# Mutations in a nanobody against an NAD(P)-binding domain-containing protein

The target is an NAD(P)-binding domain-containing protein from the Terrabacteria group.

Target sequence: MVSLEIQEDQMINVLVLGATGRTGRLIIDELIKQDSVQILAGLRKESDKARLAPLRKAVRSTVIDIEDEGKLQRVLHDHDIDIVVQAIRLREDIPDDALVQLEQRLRQAFPFSKEFRIVTVGGAGALRLENGQRFWETDCFPAMTLPRGAAHAKLRDYLEESSLKDSWTYLIPPPVYRPDGNRTGSYQRHSPTMAEDFFLKKEISYADFALAVADAVVKEWRGTYLISI

Starting nanobody, numbered sequentially along the chain: QVQLVESGGGLVQAGDSLRLSCAASGRTSILIFLGWFRQAPGKERERVASIDLVDDDTDYADSVKGRFTISRDNAKRTLYLQMNTLKPEDTAVYYCAAQENDLTEYWGQGTQVTVSS

In silico complex, binder last:
């Protein structure tokens, strides 16, 4: 049994979508610390490569058109991608199924026999409230990001209601999600429920949330989790 | 808490330009979005232009792309909307807005823009 003493030292090929955004860069900085992980940063255009310069060390990158299934298929195959981290923030007014469509396109692009996972940076708009509403439907939810909130709720439902063999992870930050907050190196992982109102009072920094995303990749979390400090 | 005050609205003719300003006072720790919205009589309020302050990205409604430009001056704590080639359908009350997180947003009182043909 050649593998008796070295069963945990496996290389994981990770594609990060949204890699040049604040969240994406923070996730990459956490993943870089893991010797078992090889990172490919997905760029919208070649000139965005410069935005990766602040990373603690260089990572490989490639230009990806997320609307082009054929190009996605080529990237996923050529780099033997095991896990996609989906950290894209949609910028335009979009249909509420835009994230579901992206999820479906990514899944169709994987080789037929490839075992894979998709780890998604979620949104607080997807939270379930005691009164039967989703947080994005409440008067408290900001109008400026309402389409993204609705899209995240639809994506969460799609993932939880489908038979995708637990090949997904959906991580929800609380409504107080601080871009400039300190990295404390800790977080709490809460299980999803049908009444997640307690989570509306929680907070987390982008940096600590990115740590949880990296842990979800390395420790192979499956399903929906609510992540706070 | 943040206070937002718009200025620069008025009555103009089709084809004219107009520049809206939004002065911010009272600061929270960090804002994540700034934006301009508008509401025509009998219609829902719609996004016109926005700046994602975390990634420093701008976005525009399709109806204004190429004609309107959002910008800001951090030293003056002011957000701008340059509106060129105005059309009668741009007639609305224009609101400045800022978002701190998924629980907290701030709105100005609005400034009227009227474009006659």
């Amino acid at each position: 049994m050649v593998s008796l003493e070295i069963q945990e030292d496996q290389m994981i090929n990770v594609l990060v979508l949204g890699a040049t955004g604040r969240t994406g860069r923070l996730i990459i900085d956490e993943l870089i610390k893991q010797d078992s992980v090889q990172i490919l940063a997905g760029l919208r255009k070649e000139s965005d490569k410069a935005r990766l310069a602040p990373l603690r060390k260089a990572v490989r990158s490639t230009v990806i058109d997320i609307e082009d299934e054929g190009k996605l298929q080529r990237v996923l195959h050529d780099h033997d991608i095991d896990i996609v981290v989906q950290a894209i923030r949609l910028r335009e007014d979009i249909p509420d199924d835009a994230l579901v469509q992206l999820e479906q396109r990514l899944r169709q692009a994987f080789p037929f026999s490839k075992e894979f996972r998709i780890v998604t940076v979620g949104g607080a708009g997807a939270l379930r409230l005691e009164n039967g509403q989703r947080f994005w439907e409440t008067d408290c939810f900001p109008a400026m990001t309402l389409p993204r909130g609705a899209a995240h709720a639809k994506l969460r439902d799609y993932l939880e209601e489908s038979s995708l063999k637990d090949s997904w992870t959906y991580l929800i930050p609380p409504p107080v999600y601080r871009p400039d907050g300190n990295r404390t190196g800790s977080y709490q992982r809460h299980s999803p429920t049908m009444a997640e109102d307690f989570f509306l009072k929680k907070e987390i920094s982008y940096a600590d949330f990115a740590l949880a995303v990296a842990d979800a990749v390395v420790k192979e979390w499956r399903g929906t989790y609510l992540i706070s400090i | 808490q943040v206070q937002l005050v718009e200025s620069g609205g008025g009555l103009v003719q089709a084809g004219d330009s107009l520049r809206l300003s939004c002065a911010a006072s009272g600061r929270t720790s960090i804002l994540i979005f700034l934006g301009w919205f508008r509401q025509a009589p009998g219609k829902e309020r719609e996004r016109v232009a926005s700046i994602d302050l975390v990634d420093d990205d701008t976005d525009y409604a399709d109806s204004v792309k190429g004609r309107f430009t959002i910008s800001r001056d951090n030293a003056k704590r002011t957000l701008y909307l340059q509106m060129n080639t105005l059309k009668p359908e741009d007639t609305a009350v224009y609101y400045c807005a800022a978002q701190e997180n998924d629980l907290t947003e701030y709105w100005g009182q609005g400034t009227q823009v009227t474009v006659s043909s």

All structures and binding outcomes described here are computed predictions rather than measurements.

Mutant 1. In terms of predicted binding, D59->N is neither a gain nor a loss relative to the starting design. D59, in CDR2, hydrogen bonds to the backbone of target E92 while sitting near that residue's negative charge. Asparagine removes the repulsion and still hydrogen bonds to E92, so the like charges apparently cost little. The starting design remains the current lead.

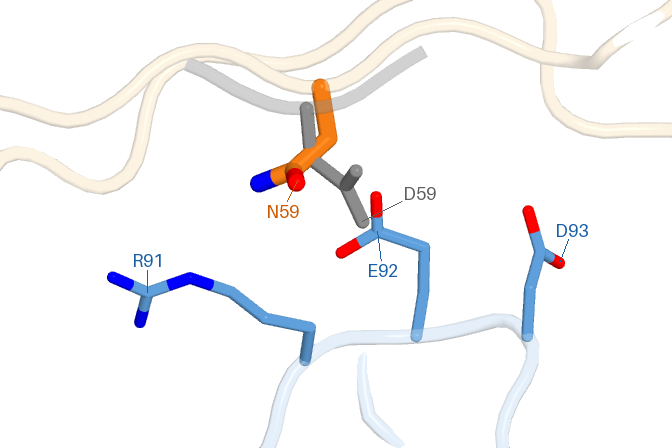
D59->N beside target R91, E92 and D93, with the old side chain in gray, the new one in orange and target residues in blue. Each close-up shows one of several predicted models, with close polar atoms joined by dashes; only those that persist from model to model count as bonds in the text.

Mutant 2. E105->L yields a far looser binder in the prediction and is dropped. This CDR3 glutamate lies against target P142 and hydrogen bonds to the backbone of A143. Leucine cannot make that side-chain bond, which may be the problem, but the mutant cannot be placed reliably on the target, so its contacts are unknown.

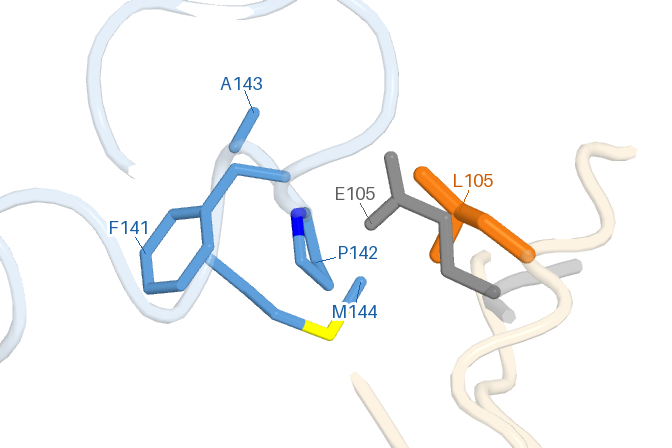
E105->L with target F141, P142, A143 and M144.

Mutant 3. Adding V54->A should make binding weaker. V54, in CDR2, touches both R22 and P179 of the target, whereas alanine reaches only R22. Neighbouring binder D55 also loses its contact with target G21 and its hydrogen bond to the R22 backbone, although binder D52 now meets target R89. Valine's bulk probably helps seat the loop, and it stays.

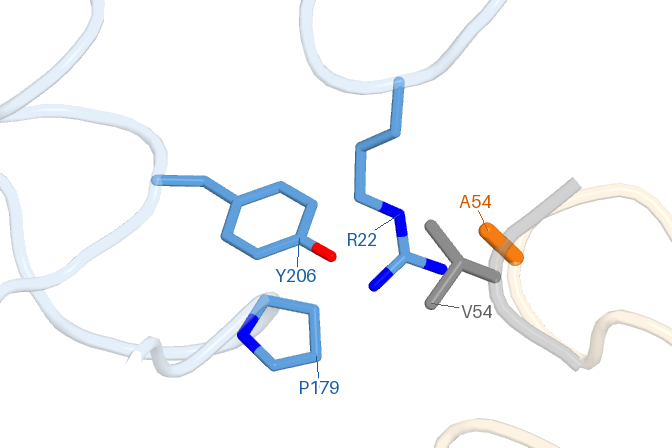
V54->A with target R22, P179 and Y206.

Mutant 4. I30->V leaves the nanobody neither more nor less potent in modelled binding. Both side chains rest against target D180 from CDR1. Trimming one carbon still leaves a hydrophobic group beside an acidic residue, so the chemistry hardly changes, and the mutation is not kept.

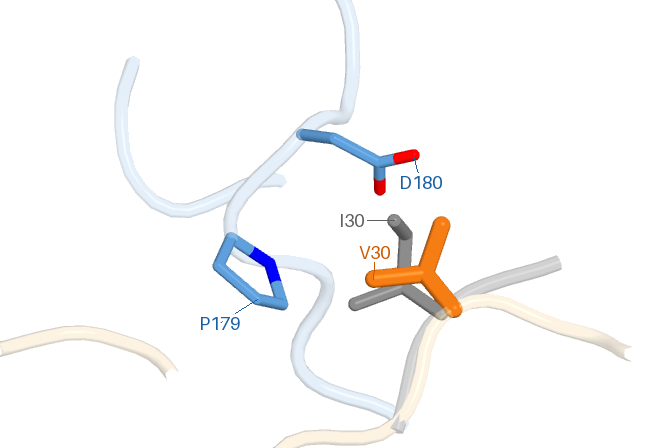
I30->V beside target P179 and D180.

Mutant 5. The prediction places V54->I + D102->G about level with the current lead. Isoleucine preserves the contacts with target R22 and P179. In CDR3, glycine gives up the aspartate's packing against target F141 and P175 but keeps the main-chain hydrogen bond to P175. Binder D52 and D57 pick up target R89, the latter by a salt bridge, and binder E105 settles against target A143. Gains and losses may cancel; neither mutation is carried forward.

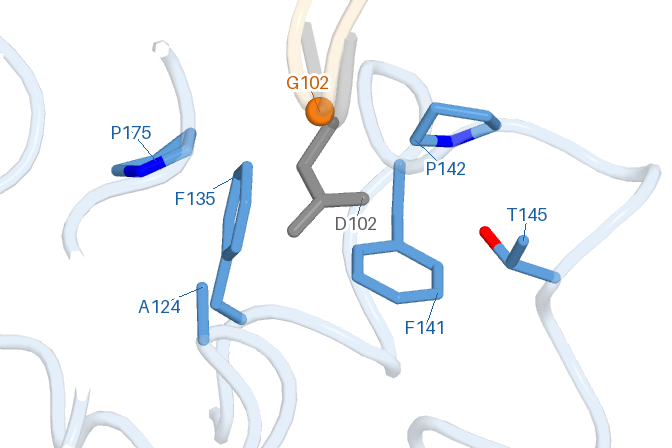
D102->G among target A124, F135, F141, P142, T145 and P175.

Mutant 6. According to the prediction, F33->N makes the nanobody better at holding the target. The CDR1 phenylalanine touches target M144, T145 and R148, and asparagine retains only M144. However, binder E105 now packs against target A143 and M144 and adds a hydrogen bond to the M144 backbone. Removing the ring plausibly lets CDR3 sit closer to this helix. This mutant becomes the current lead.

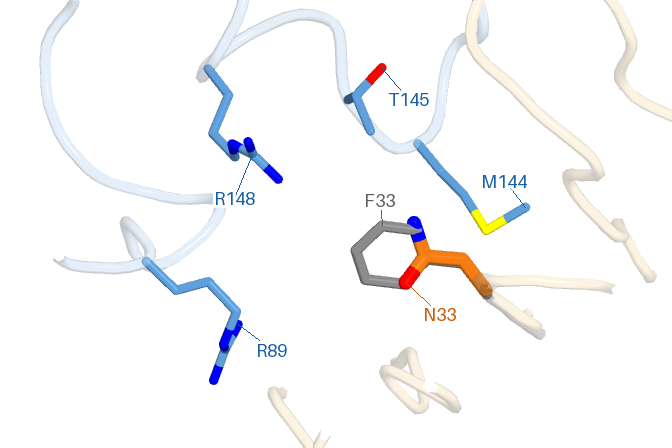
F33->N with target R89, M144, T145 and R148.

Mutant 7. For predicted binding, A97->G is a step backward from the current lead. Either residue only grazes target M144 from the base of CDR3, but with glycine, binder E105 loses the contacts it has just gained with target A143 and M144. A more flexible backbone may support the loop less well. Alanine stays.

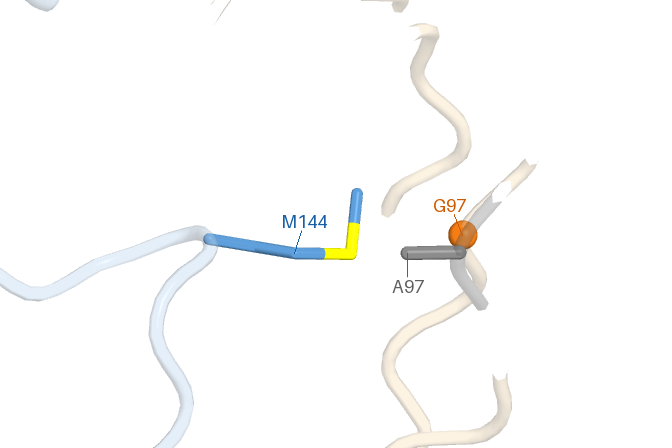
A97->G beside target M144.

Mutant 8. N33->D gives a binder that is expected to be far looser. Aspartate still touches target M144, but binder F37 and W107 come away from target A143, and binder E105 stops packing against M144. A new salt bridge from binder D57 to target R44 and closer contact between binder A97 and target M144 do not compensate. Since aspartate and asparagine are nearly the same shape, the likely cause is a negative charge beside the nonpolar methionine. N33 is retained.

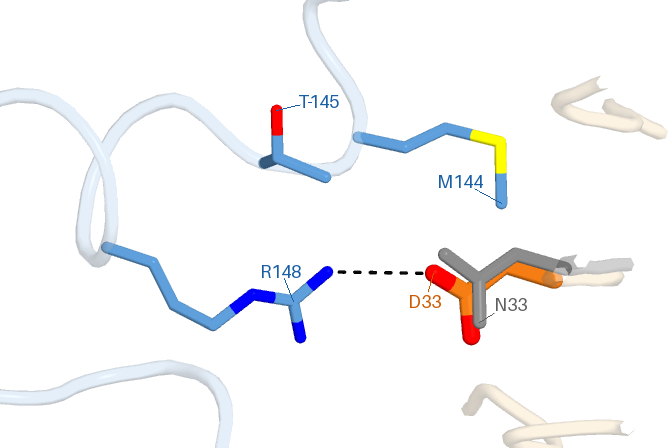
N33->D with target M144, T145 and R148.

Mutant 9. Introducing L103->I is predicted to weaken binding. This CDR3 leucine lies against target F135 and P175; isoleucine keeps both and also reaches C140. The contacts do not explain the loss, though branching next to the backbone might suit the loop poorly. The current lead keeps leucine.

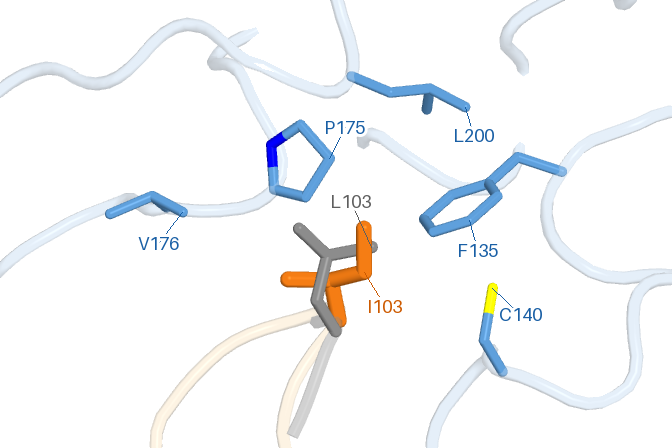
L103->I among target F135, C140, P175, V176 and L200.

Mutant 10. V54->I on its own leaves computed binding about as strong as before. The larger side chain occupies the same spot against target R22 and P179, and binder D52 gains contact with target R89. Taken with the alanine result, this suggests that valine already supplies enough bulk. The current lead is unchanged.

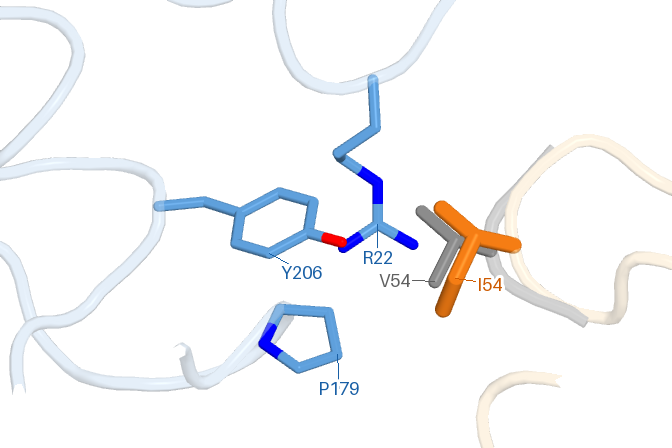
V54->I with target R22, P179 and Y206.

Mutant 11. Modelling puts A97->Y + D102->L above the current lead. Where alanine only brushes target M144, tyrosine packs against it and hydrogen bonds to its backbone. Leucine keeps the aspartate's contacts with target F141 and P175, including the main-chain bond, and extends to A124, P142 and T145. That largely nonpolar surface should suit leucine better than a carboxylate. Binder R47 and S50 also reach target M144, and binder D52 meets target R89, while binder E105 loses its packing with A143 and its bond to M144. Both mutations are carried forward, and this pair alone cannot divide the credit.

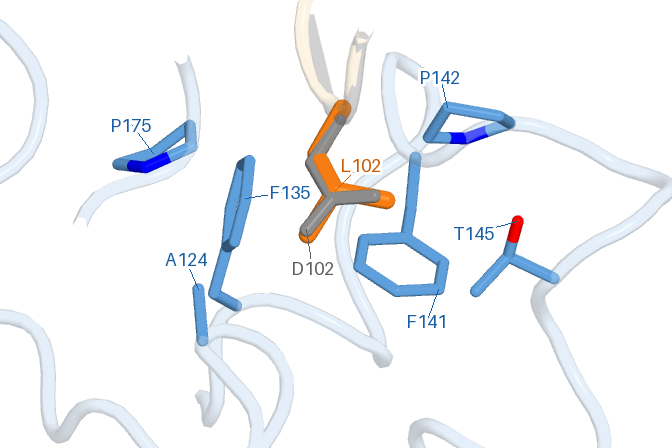
D102->L among target A124, F135, F141, P142, T145 and P175.

Mutant 12. By the prediction, D57->E makes the nanobody no better or worse at holding the target. In the current lead, this CDR2 aspartate has no consistent partner. The longer glutamate forms salt bridges with target R44 and R51, while binder D59 slips off target E92. The new ion pairs may only just repay the cost of shedding water and ordering flexible side chains. D57 stays.

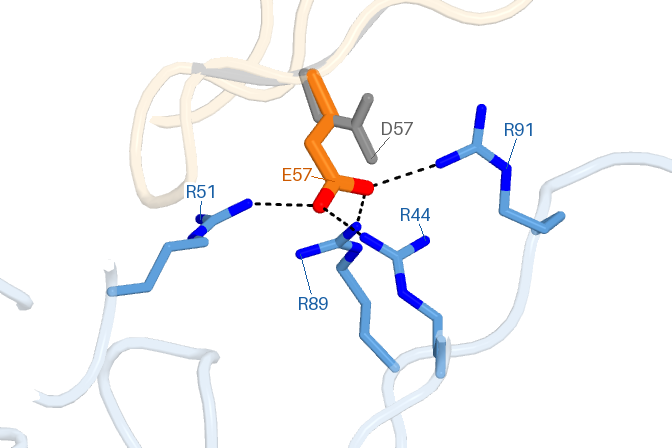
D57->E with target R44, R51, R89 and R91.

Mutant 13. In terms of modelled binding, I30->S is an improvement over the current lead. Isoleucine rests against target D180, whereas serine makes no lasting contact, so no new interaction explains the gain. A small polar residue may leave the target's carboxylate better hydrated, which would also fit the lack of benefit from valine. S30 joins the current lead.

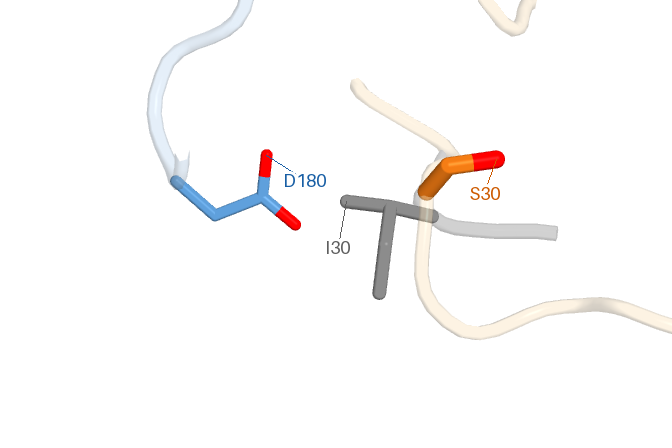
I30->S beside target D180.

Mutant 14. L103->Q yields a binder predicted to be roughly equivalent to the current lead. Glutamine loses the leucine's contact with target F135, stays against P175 and hydrogen bonds to the backbone of L200, apparently an even trade. Like leucine and unlike isoleucine, it is unbranched at the beta carbon, so shape may matter more here than hydrophobicity. It is not adopted.

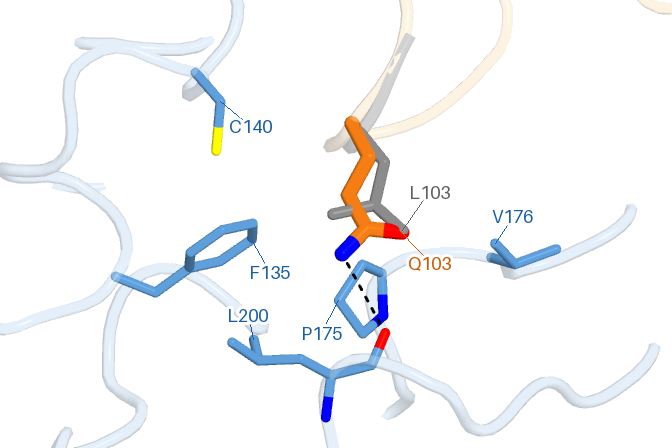
L103->Q among target F135, C140, P175, V176 and L200.

Mutant 15. Adding Y97->N should make little difference to binding, according to the prediction. Asparagine still lies against target M144, although the tyrosine's backbone hydrogen bond is gone and binder R47 no longer reaches the methionine. The ring and its bond therefore seem dispensable, which points indirectly to binder L102 as a main contributor in mutant 11. Y97 remains.

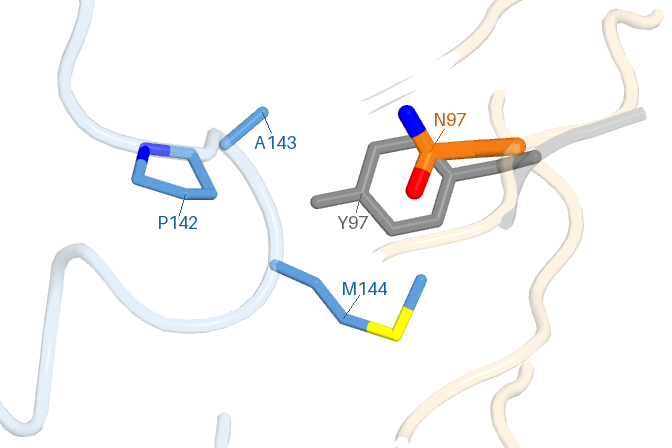
Y97->N with target P142, A143 and M144.

Mutant 16. N33->S + D55->G renders the nanobody less potent in predicted binding. Serine only skims target M144, against which asparagine sits. Glycine gives up the aspartate's contact with target G21 and its hydrogen bond to the R22 backbone, leaving a glancing contact with target R51. Binder D59 also leaves target E92, and binder D62 approaches the like-charged target D93. Either mutation could be responsible, and neither is kept.

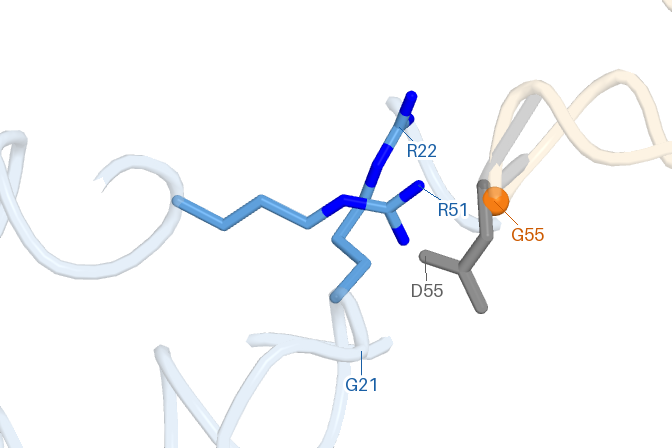
D55->G with target G21, R22 and R51.

The best design overall is mutant 13, which carries I30->S + F33->N + A97->Y + D102->L. It is predicted to bind far better than the starting nanobody, and its interface is modelled with confidence.

Final sequence: QVQLVESGGGLVQAGDSLRLSCAASGRTSSLINLGWFRQAPGKERERVASIDLVDDDTDYADSVKGRFTISRDNAKRTLYLQMNTLKPEDTAVYYCYAQENLLTEYWGQGTQVTVSS

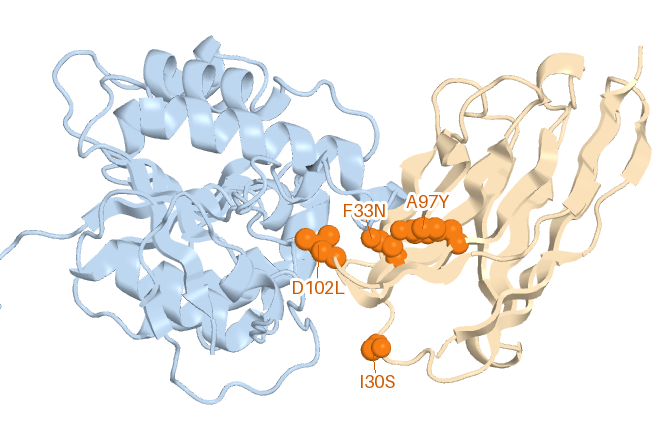
The final complex, with the target in pale blue, the nanobody in pale orange and the side chains that differ from the start as orange spheres.

The predictions favor a binder that fits closely around target P142, A143 and M144. On the nanobody, that means a compact, neutral asparagine at 33, glutamate at 105 to bond with the target backbone, and a side chain at 97 that reaches the methionine, with tyrosine and asparagine serving about equally. Framework residues F37, R47, S50 and W107 complete this contact. Alongside it, the best design uses leucine at 102 to cover the nonpolar patch around target F141 and P175, while binder position 103 accepts leucine or glutamine.

In CDR2, the predictions favor valine or isoleucine at 54, against target R22 and P179. Binder D55 is probably worth keeping for its bond to the R22 backbone, though it is changed only as part of a pair. At binder position 30, near target D180, serine is preferred to a hydrophobic side chain.

The binder changes to avoid most are aspartate at 33 and leucine at 105, followed by alanine at 54, glycine at 97, isoleucine at 103, and serine at 33 combined with glycine at 55. Adding salt bridges from position 57 or removing the charge at 59 brings no predicted gain.